Student: The only tyrosine in our target, a spore protein from Bacillota, sits in a helical site crowded with charged side chains.

The target sequence is: MPKPDDRSDNVEKLQDMLQDTEQNIRESQDYLRAHGDEISAKEKQDIEEKNQRREESIDGFRAEIQDEASQ

The binder is a nanobody, starting as: EVQLVESGGGLVQPGRSLTLSCAASGFPVGLFAMGWYRQAPGKQRELVAAINSRGLKYADSVKGRFTISRDNAKNSIYLQMNSLRPEDTALYYCARLESIGYTDDVDYWGQGTQVTVSS

Structure prediction before any mutation:
Amino acid sequence: MPKPDDRSDNVEKLQDMLQDTEQNIRESQDYLRAHGDEISAKEKQDIEEKNQRREESIDGFRAEIQDEASQ
Amino acid sequence: EVQLVESGGGLVQPGRSLTLSCAASGFPVGLFAMGWYRQAPGKQRELVAAINSRGLKYADSVKGRFTISRDNAKNSIYLQMNSLRPEDTALYYCARLESIGYTDDVDYWGQGTQVTVSS
């Protein structure tokens, strides 16, 4: 029996990346709540902009997972 | 304002060890995936090791010999390199990236530190 293609493995990897990204957002939000008064405006902006990009990445990962499930 | 500064490279004999350090500024290392990459002459830059809050990843060629670690209090990451081989000769870069898994998405690179493994 030939090995099947690794489509389930790709979805699993995308789901792992989703979880990593969600955890990074959560930890960054906790950091901003705890230390927001102590860090520079530039550092705060960097973290907030990264979290915005992380939200966009999550949307992309979800769309890719949905595409894999439809095929 | 984001900076990554590597140190600890050098010339060593095969079988010896080195520890590379990367001091980060402008962001806390614990909130980002961080990694070490290397580039040998004439080759593409490749991932060596990566770390985030959920796990670690190593290139197959360095598993069992190299260890990545992070010290949030010093805002630094490290690469312990044991049992060095001539094939490990490369310029080693510290990097800030999004994930240690599927896709290499590097935000910032350091300047690099040279590791040369030769008799």

Numbering runs sequentially along each chain, with no antibody scheme. What kind of evidence do we have?

Tutor: Every structure and every effect on binding is computed, not measured. Each variant is compared with the reference, the best design so far.

Student: Take tyrosine in place of Gly101, in the binder's CDR3. The starting design has no reliable pose, so the glycine's contacts are unknown. Does the swap improve the fit?

Tutor: Yes, predicted binding improves greatly, and this becomes the reference. Tyr101 rests against the target's Met17 and Asp20 and hydrogen bonds to Asp20. Its ring and hydroxyl probably supply an anchor that glycine cannot.

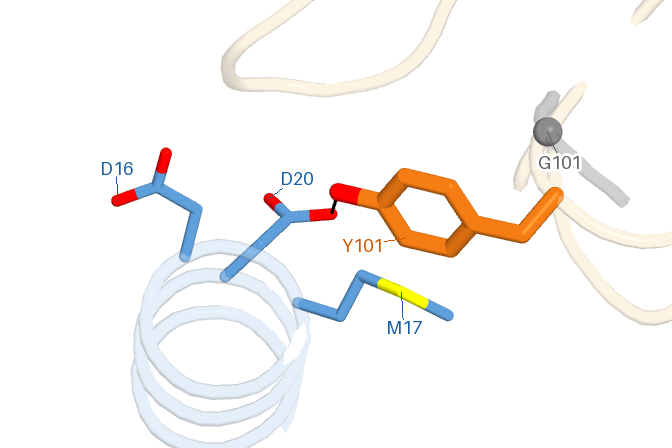
Tyrosine (orange) in place of Gly101 (gray), with target Asp16, Met17 and Asp20 (blue), the old binder overlaid on the new pose. These views use one predicted model apiece and draw its polar contacts as dashes; a bond that most other predictions lack is treated as absent in the text.

Student: Ser53 in CDR2 hydrogen bonds to target Asn24 and Glu27. With phenylalanine in its place, is binding up, down or flat?

Tutor: Down, in the prediction. The ring lies against target Gln23 and Glu27, with a backbone hydrogen bond to Asn24, but binder Arg54 loses its salt bridge to target Asp20. Fitting the ring seems to cost polar contacts.

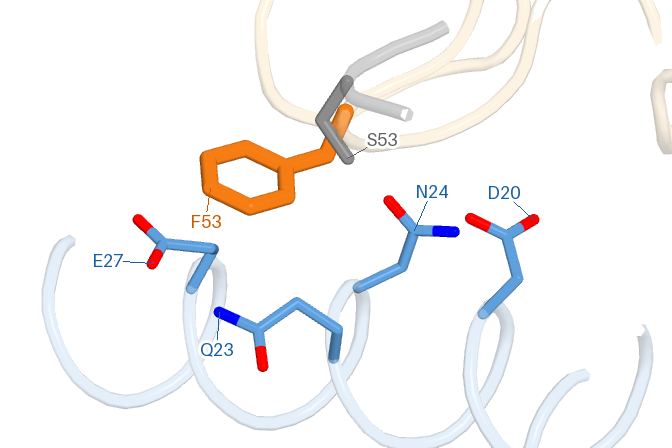
Phenylalanine in place of Ser53, with target Asp20, Gln23, Asn24 and Glu27.

Student: Tyr102 in CDR3 only grazes target Met17 and Phe61. Would valine in its place be preferred?

Tutor: No, the reference is predicted to bind better. Valine makes no lasting contact, probably because it is too short to reach that hydrophobic patch.

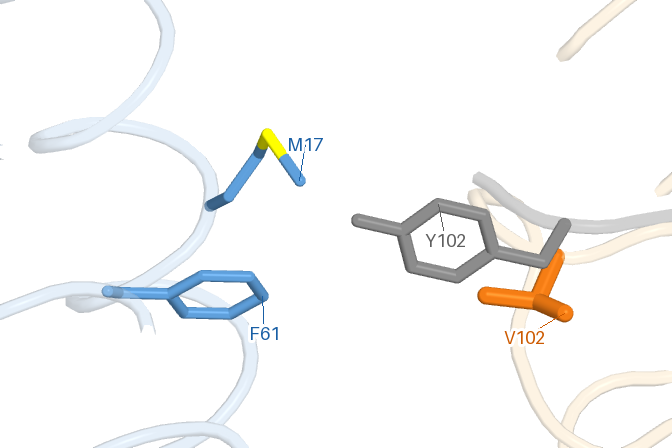
Valine in place of Tyr102, with target Met17 and Phe61.

Student: Phe32 in CDR1 sits against target Ile47 and Lys50. Does tryptophan in its place improve complementarity?

Tutor: No, modelled binding worsens sharply, and no reliable pose emerges. The double ring may be too large for the space.

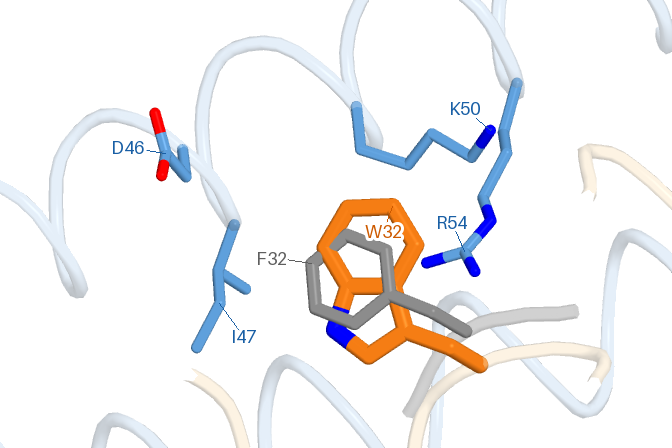
Tryptophan in place of Phe32, with target Asp46, Ile47, Lys50 and Arg54.

Student: Up, down or flat with histidine in place of binder Ser53, the partner of target Asn24 and Glu27?

Tutor: Far down, as computed, with no dependable placement of the binder. Histidine can hydrogen bond, so the trouble may be its rigid ring, as with phenylalanine.

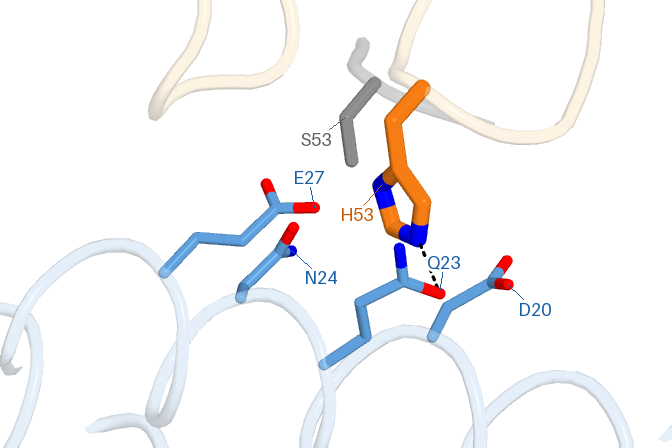
Histidine in place of Ser53, with target Asp20, Gln23, Asn24 and Glu27.

Student: Would histidine in place of binder Phe32, against target Ile47 and Lys50, be preferred over the reference?

Tutor: No, the reference is expected to bind far better. The variant has no settled pose. A smaller, polar ring probably makes a poor partner for isoleucine and the hydrocarbon stem of lysine.

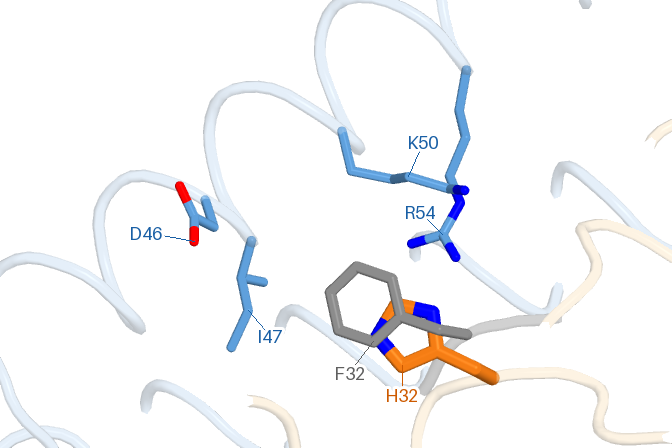
Histidine in place of Phe32, with target Asp46, Ile47, Lys50 and Arg54.

Student: Does methionine in place of binder Ser53 improve on serine's hydrogen bonds to target Asn24 and Glu27?

Tutor: No, predicted binding is about the same, so serine stays. Methionine leans on both residues instead. Elsewhere, binder Pro28, Phe32 and Tyr101 gain contacts with target Glu43, Asp46 and Asp5, respectively, while binder Leu31 and Arg54 lose packing against target Glu27 and Asp20. A flexible chain apparently fits where rings struggle, with gains and losses cancelling.

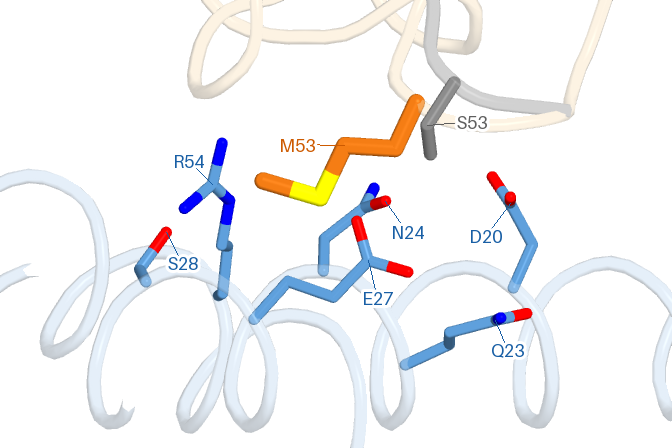
Methionine in place of Ser53, with target Asp20, Gln23, Asn24, Glu27, Ser28 and Arg54.

Student: Now pair phenylalanine in place of binder Ser53 with isoleucine in place of Leu97 in CDR3. The serine bonds to target Asn24 and Glu27, and the leucine brushes target Lys50. Is this variant preferred?

Tutor: No, the predictions strongly favor the reference, and the variant cannot be placed reliably. Phenylalanine is unfavorable alone, and isoleucine may add strain by branching close to the backbone, but it is not tested separately.

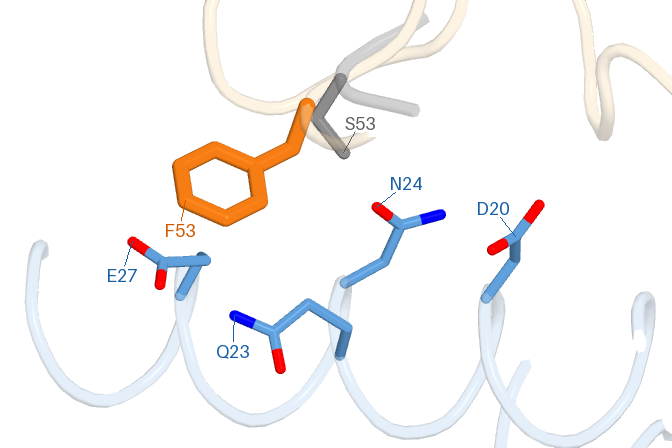
Phenylalanine in place of Ser53 in the paired swap, with target Asp20, Gln23, Asn24 and Glu27.

Student: Arg96 in CDR3 forms a salt bridge with target Asp46, near the like charge of target Arg53. Which way does binding go with lysine in its place?

Tutor: Steeply down in the prediction, leaving no trustworthy pose. The charge is kept, so arginine's reach or its broad hydrogen-bonding tip probably matters.

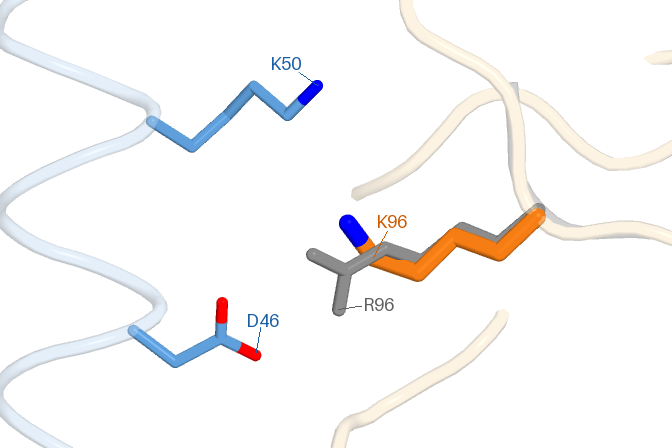
Lysine in place of Arg96, overlaid on the reference pose, with target Asp46 and Lys50.

Student: Leu31 in CDR1 nestles among target Glu27, Ser28, Tyr31 and Ile47, with a backbone hydrogen bond to target Arg54. Does methionine in its place fit better?

Tutor: No, computed binding worsens. Methionine keeps only target Tyr31, and the pose shifts. Binder Arg54 gains polar contacts, but binder Pro28, Phe32 and Ser53 lose contacts with target Ile47, Lys50 and Asn24, respectively. Leucine's branched shape likely seats the loop better.

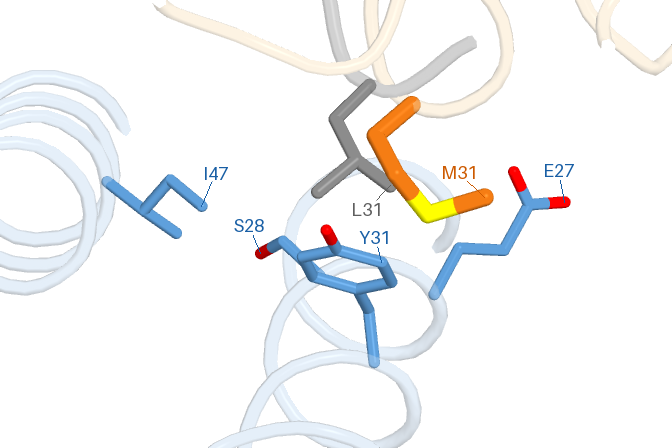
Methionine in place of Leu31, with target Glu27, Ser28, Tyr31 and Ile47.

Student: Consider arginine in place of Phe27 plus leucine in place of Phe32, both in CDR1. Phe27 skims target Glu43 and Asp46, while Phe32 presses on target Ile47 and Lys50. Would that be preferred?

Tutor: No, the reference is predicted to bind far better. The variant has no credible pose, so contacts cannot explain the loss, and neither swap can be blamed alone.

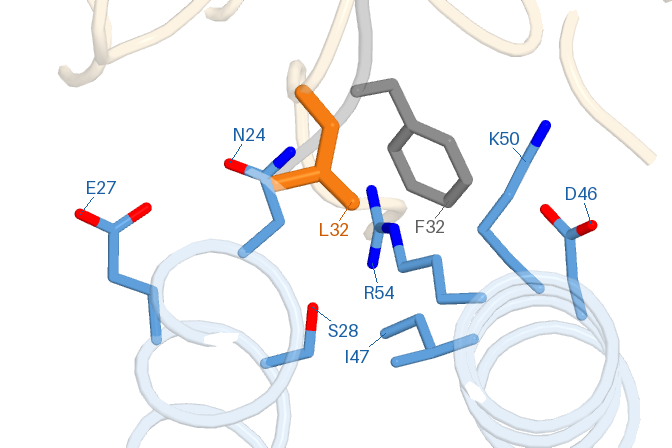
Leucine in place of Phe32, overlaid on the reference pose, with target residues including Asp46, Ile47 and Lys50.

Student: Does tyrosine in place of binder Arg96, the partner of target Asp46, improve the interface?

Tutor: No, modelled binding is much worse, and the pose becomes uncertain. A neutral ring cannot form that salt bridge, which probably contributes.

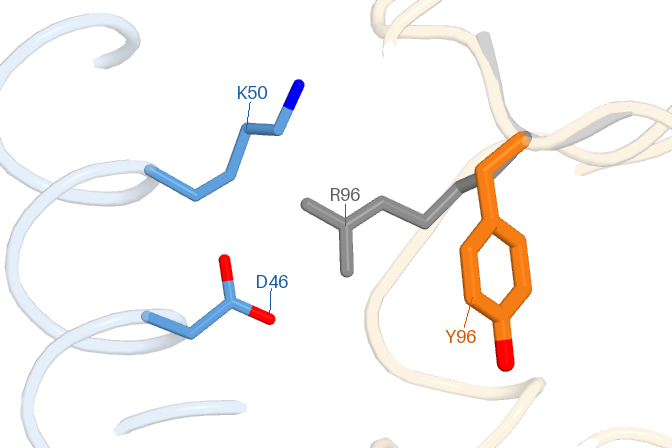
Tyrosine in place of Arg96, overlaid on the reference pose, with target Asp46 and Lys50.

Student: And glutamine in place of that same Arg96, opposite target Asp46: up, down or flat?

Tutor: Far down by prediction, again without a reliable pose. Taken with lysine and tyrosine, this suggests the position needs arginine's charge and shape together.

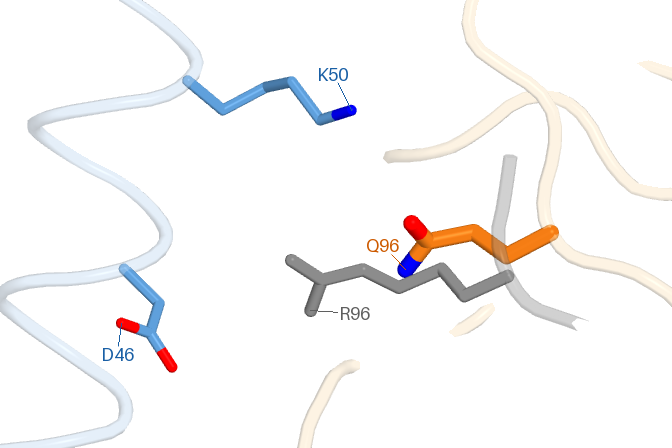
Glutamine in place of Arg96, with target Asp46 and Lys50.

Student: Gly26 in CDR1 has only a glancing contact with target Glu43. Would proline in its place be favored?

Tutor: No, the reference has better predicted binding. Proline's contact is just as faint. Binder Arg54 and Glu98 gain polar contacts, but binder Pro28 leaves target Ile47, Ser53 loses its bond to target Asn24, and binder Arg54 stops packing against target Asp20. Proline's stiff backbone may disturb how the loops sit.

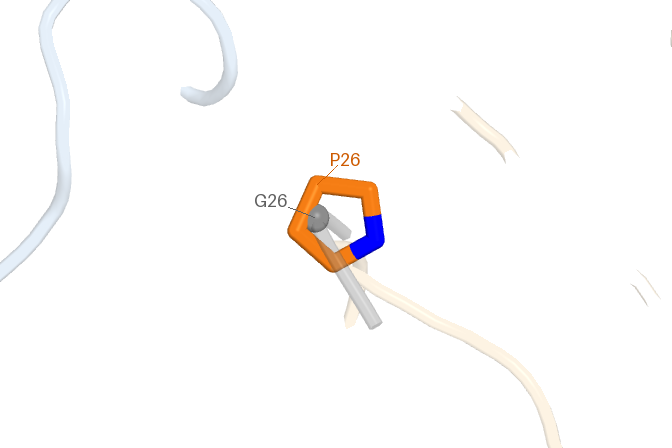
Proline in place of Gly26, with no target residue near enough to draw.

Student: Take threonine in place of Pro28 in CDR1 with lysine in place of Asn52 in CDR2. The proline rests on target Tyr31 and Ile47, and the asparagine hydrogen bonds to target Asp20. Does complementarity improve?

Tutor: Yes, predicted binding improves, and both swaps join the reference. Thr28 lies against target Tyr31 and hydrogen bonds to it and to Glu43, while Lys52 forms a salt bridge with target Glu27. The pose shifts: binder Arg54 gains target Asn24 and Glu27, while binder Leu31 loses its backbone bond and Phe32 its packing. The new polar contacts plausibly outweigh those losses, though the credit cannot be divided between the swaps.

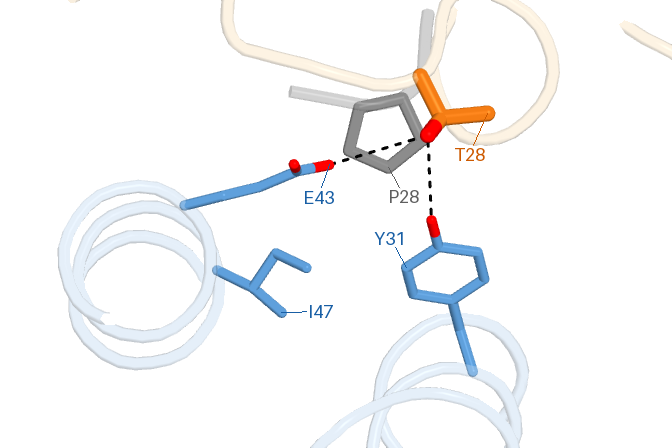
Threonine in place of Pro28, with target Tyr31, Glu43 and Ile47.

Student: Binder Ser53 now just brushes target Glu27. With phenylalanine in its place here, does binding rise, fall or hold?

Tutor: It falls a long way in the prediction, with no convincing pose. Even a lightly engaged serine apparently need not leave room for a ring.

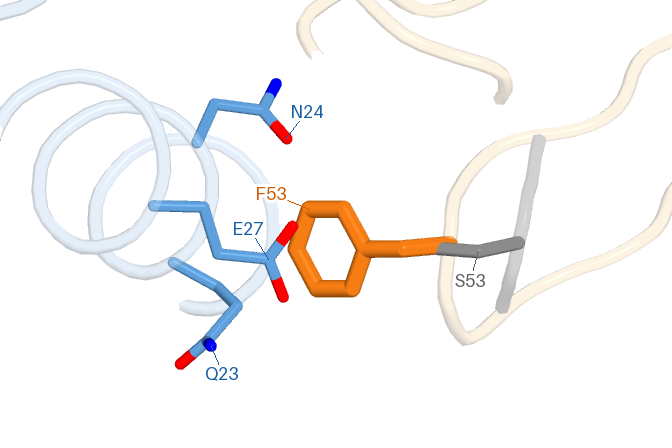
Phenylalanine in place of Ser53, with target Gln23, Asn24 and Glu27.

Student: Gly55 in CDR2 has no persistent contact with the target. Would lysine in its place be preferred?

Tutor: Yes, it is predicted to bind far better and becomes the reference. Lys55 forms a salt bridge with target Asp16 and lies along Asp20. Binder Leu31 regains its backbone bond and Phe32 settles against target Asp46 and Ile47, although binder Arg54 and Glu98 lose bonds to target Glu27 and Asn24, respectively. The long, positive side chain probably helps by reaching a free acidic partner.

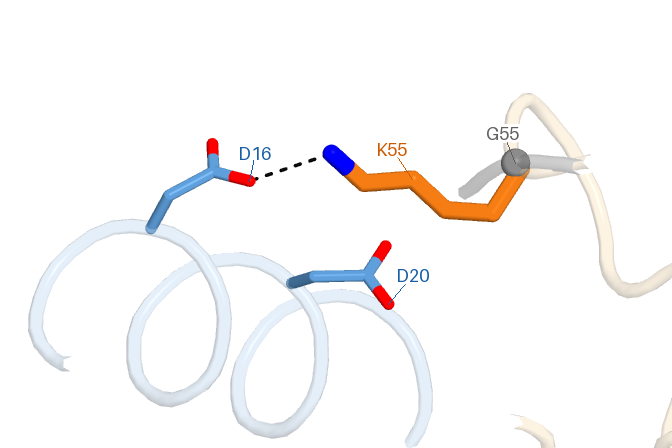
Lysine in place of Gly55, with target Asp16 and Asp20, the old binder overlaid on the new pose.

Student: What about methionine in place of binder Phe32 with asparagine in place of Tyr101? Phe32 touches target Asp46, Ile47 and Lys50, and Tyr101 holds target Met17 and Asp20. Up, down or flat?

Tutor: Far down, as computed, and no firm pose remains. Removing both rings probably weakens packing in separate parts of the site, but their shares are unknown.

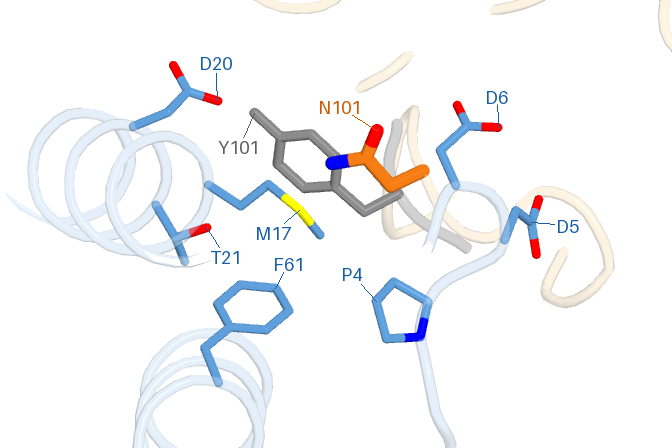
Asparagine in place of Tyr101, overlaid on the reference pose, with target residues including Met17, Asp20, Thr21 and Phe61.

Student: Which design ranks best overall?

Tutor: The one carrying Thr28, Lys52, Lys55 and Tyr101. It is predicted to bind far better than the start, with a confidently modelled interface.

Its sequence is: EVQLVESGGGLVQPGRSLTLSCAASGFTVGLFAMGWYRQAPGKQRELVAAIKSRKLKYADSVKGRFTISRDNAKNSIYLQMNSLRPEDTALYYCARLESIYYTDDVDYWGQGTQVTVSS

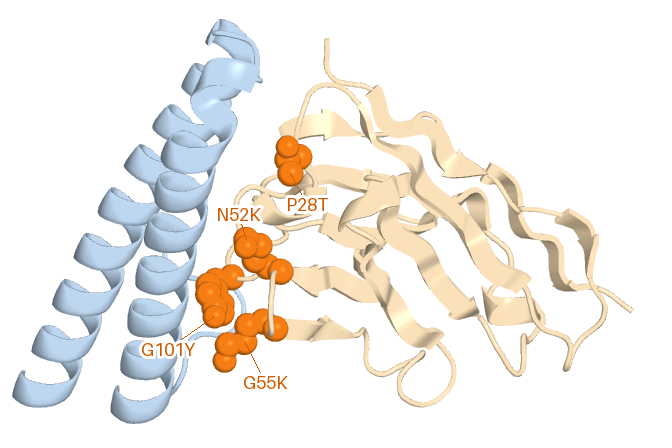
The whole final complex, with the target pale blue, the binder pale orange and side chains that differ from the start as orange spheres.

Student: So what does this target want from a binder?

Tutor: The predictions favor a positive CDR2 facing the target's acidic stripe: binder Lys55, Arg54 and Lys52 pair with target Asp16, Asp20 and Glu27, respectively. In CDR3 they favor arginine specifically at 96, opposite target Asp46, while binder Glu98 and Asp107, neither of them varied, pair with target Lys50.

They also favor closely fitted packing: binder Tyr101 on target Met17 and Asp20, Tyr102 on target Phe61, Leu31 between target Tyr31 and Ile47, and Phe32 against target Ile47 and Lys50. Binder Thr28 offers target Tyr31 a hydroxyl, though its benefit is seen only alongside Lys52.

On the binder, they argue against rings at 53, where serine or flexible methionine is tolerated, and against proline at 26, methionine at 31, tryptophan or histidine at 32, and valine at 102. Even a swap as mild as lysine in place of Arg96 is predicted to be costly, so shape deserves as much care as charge.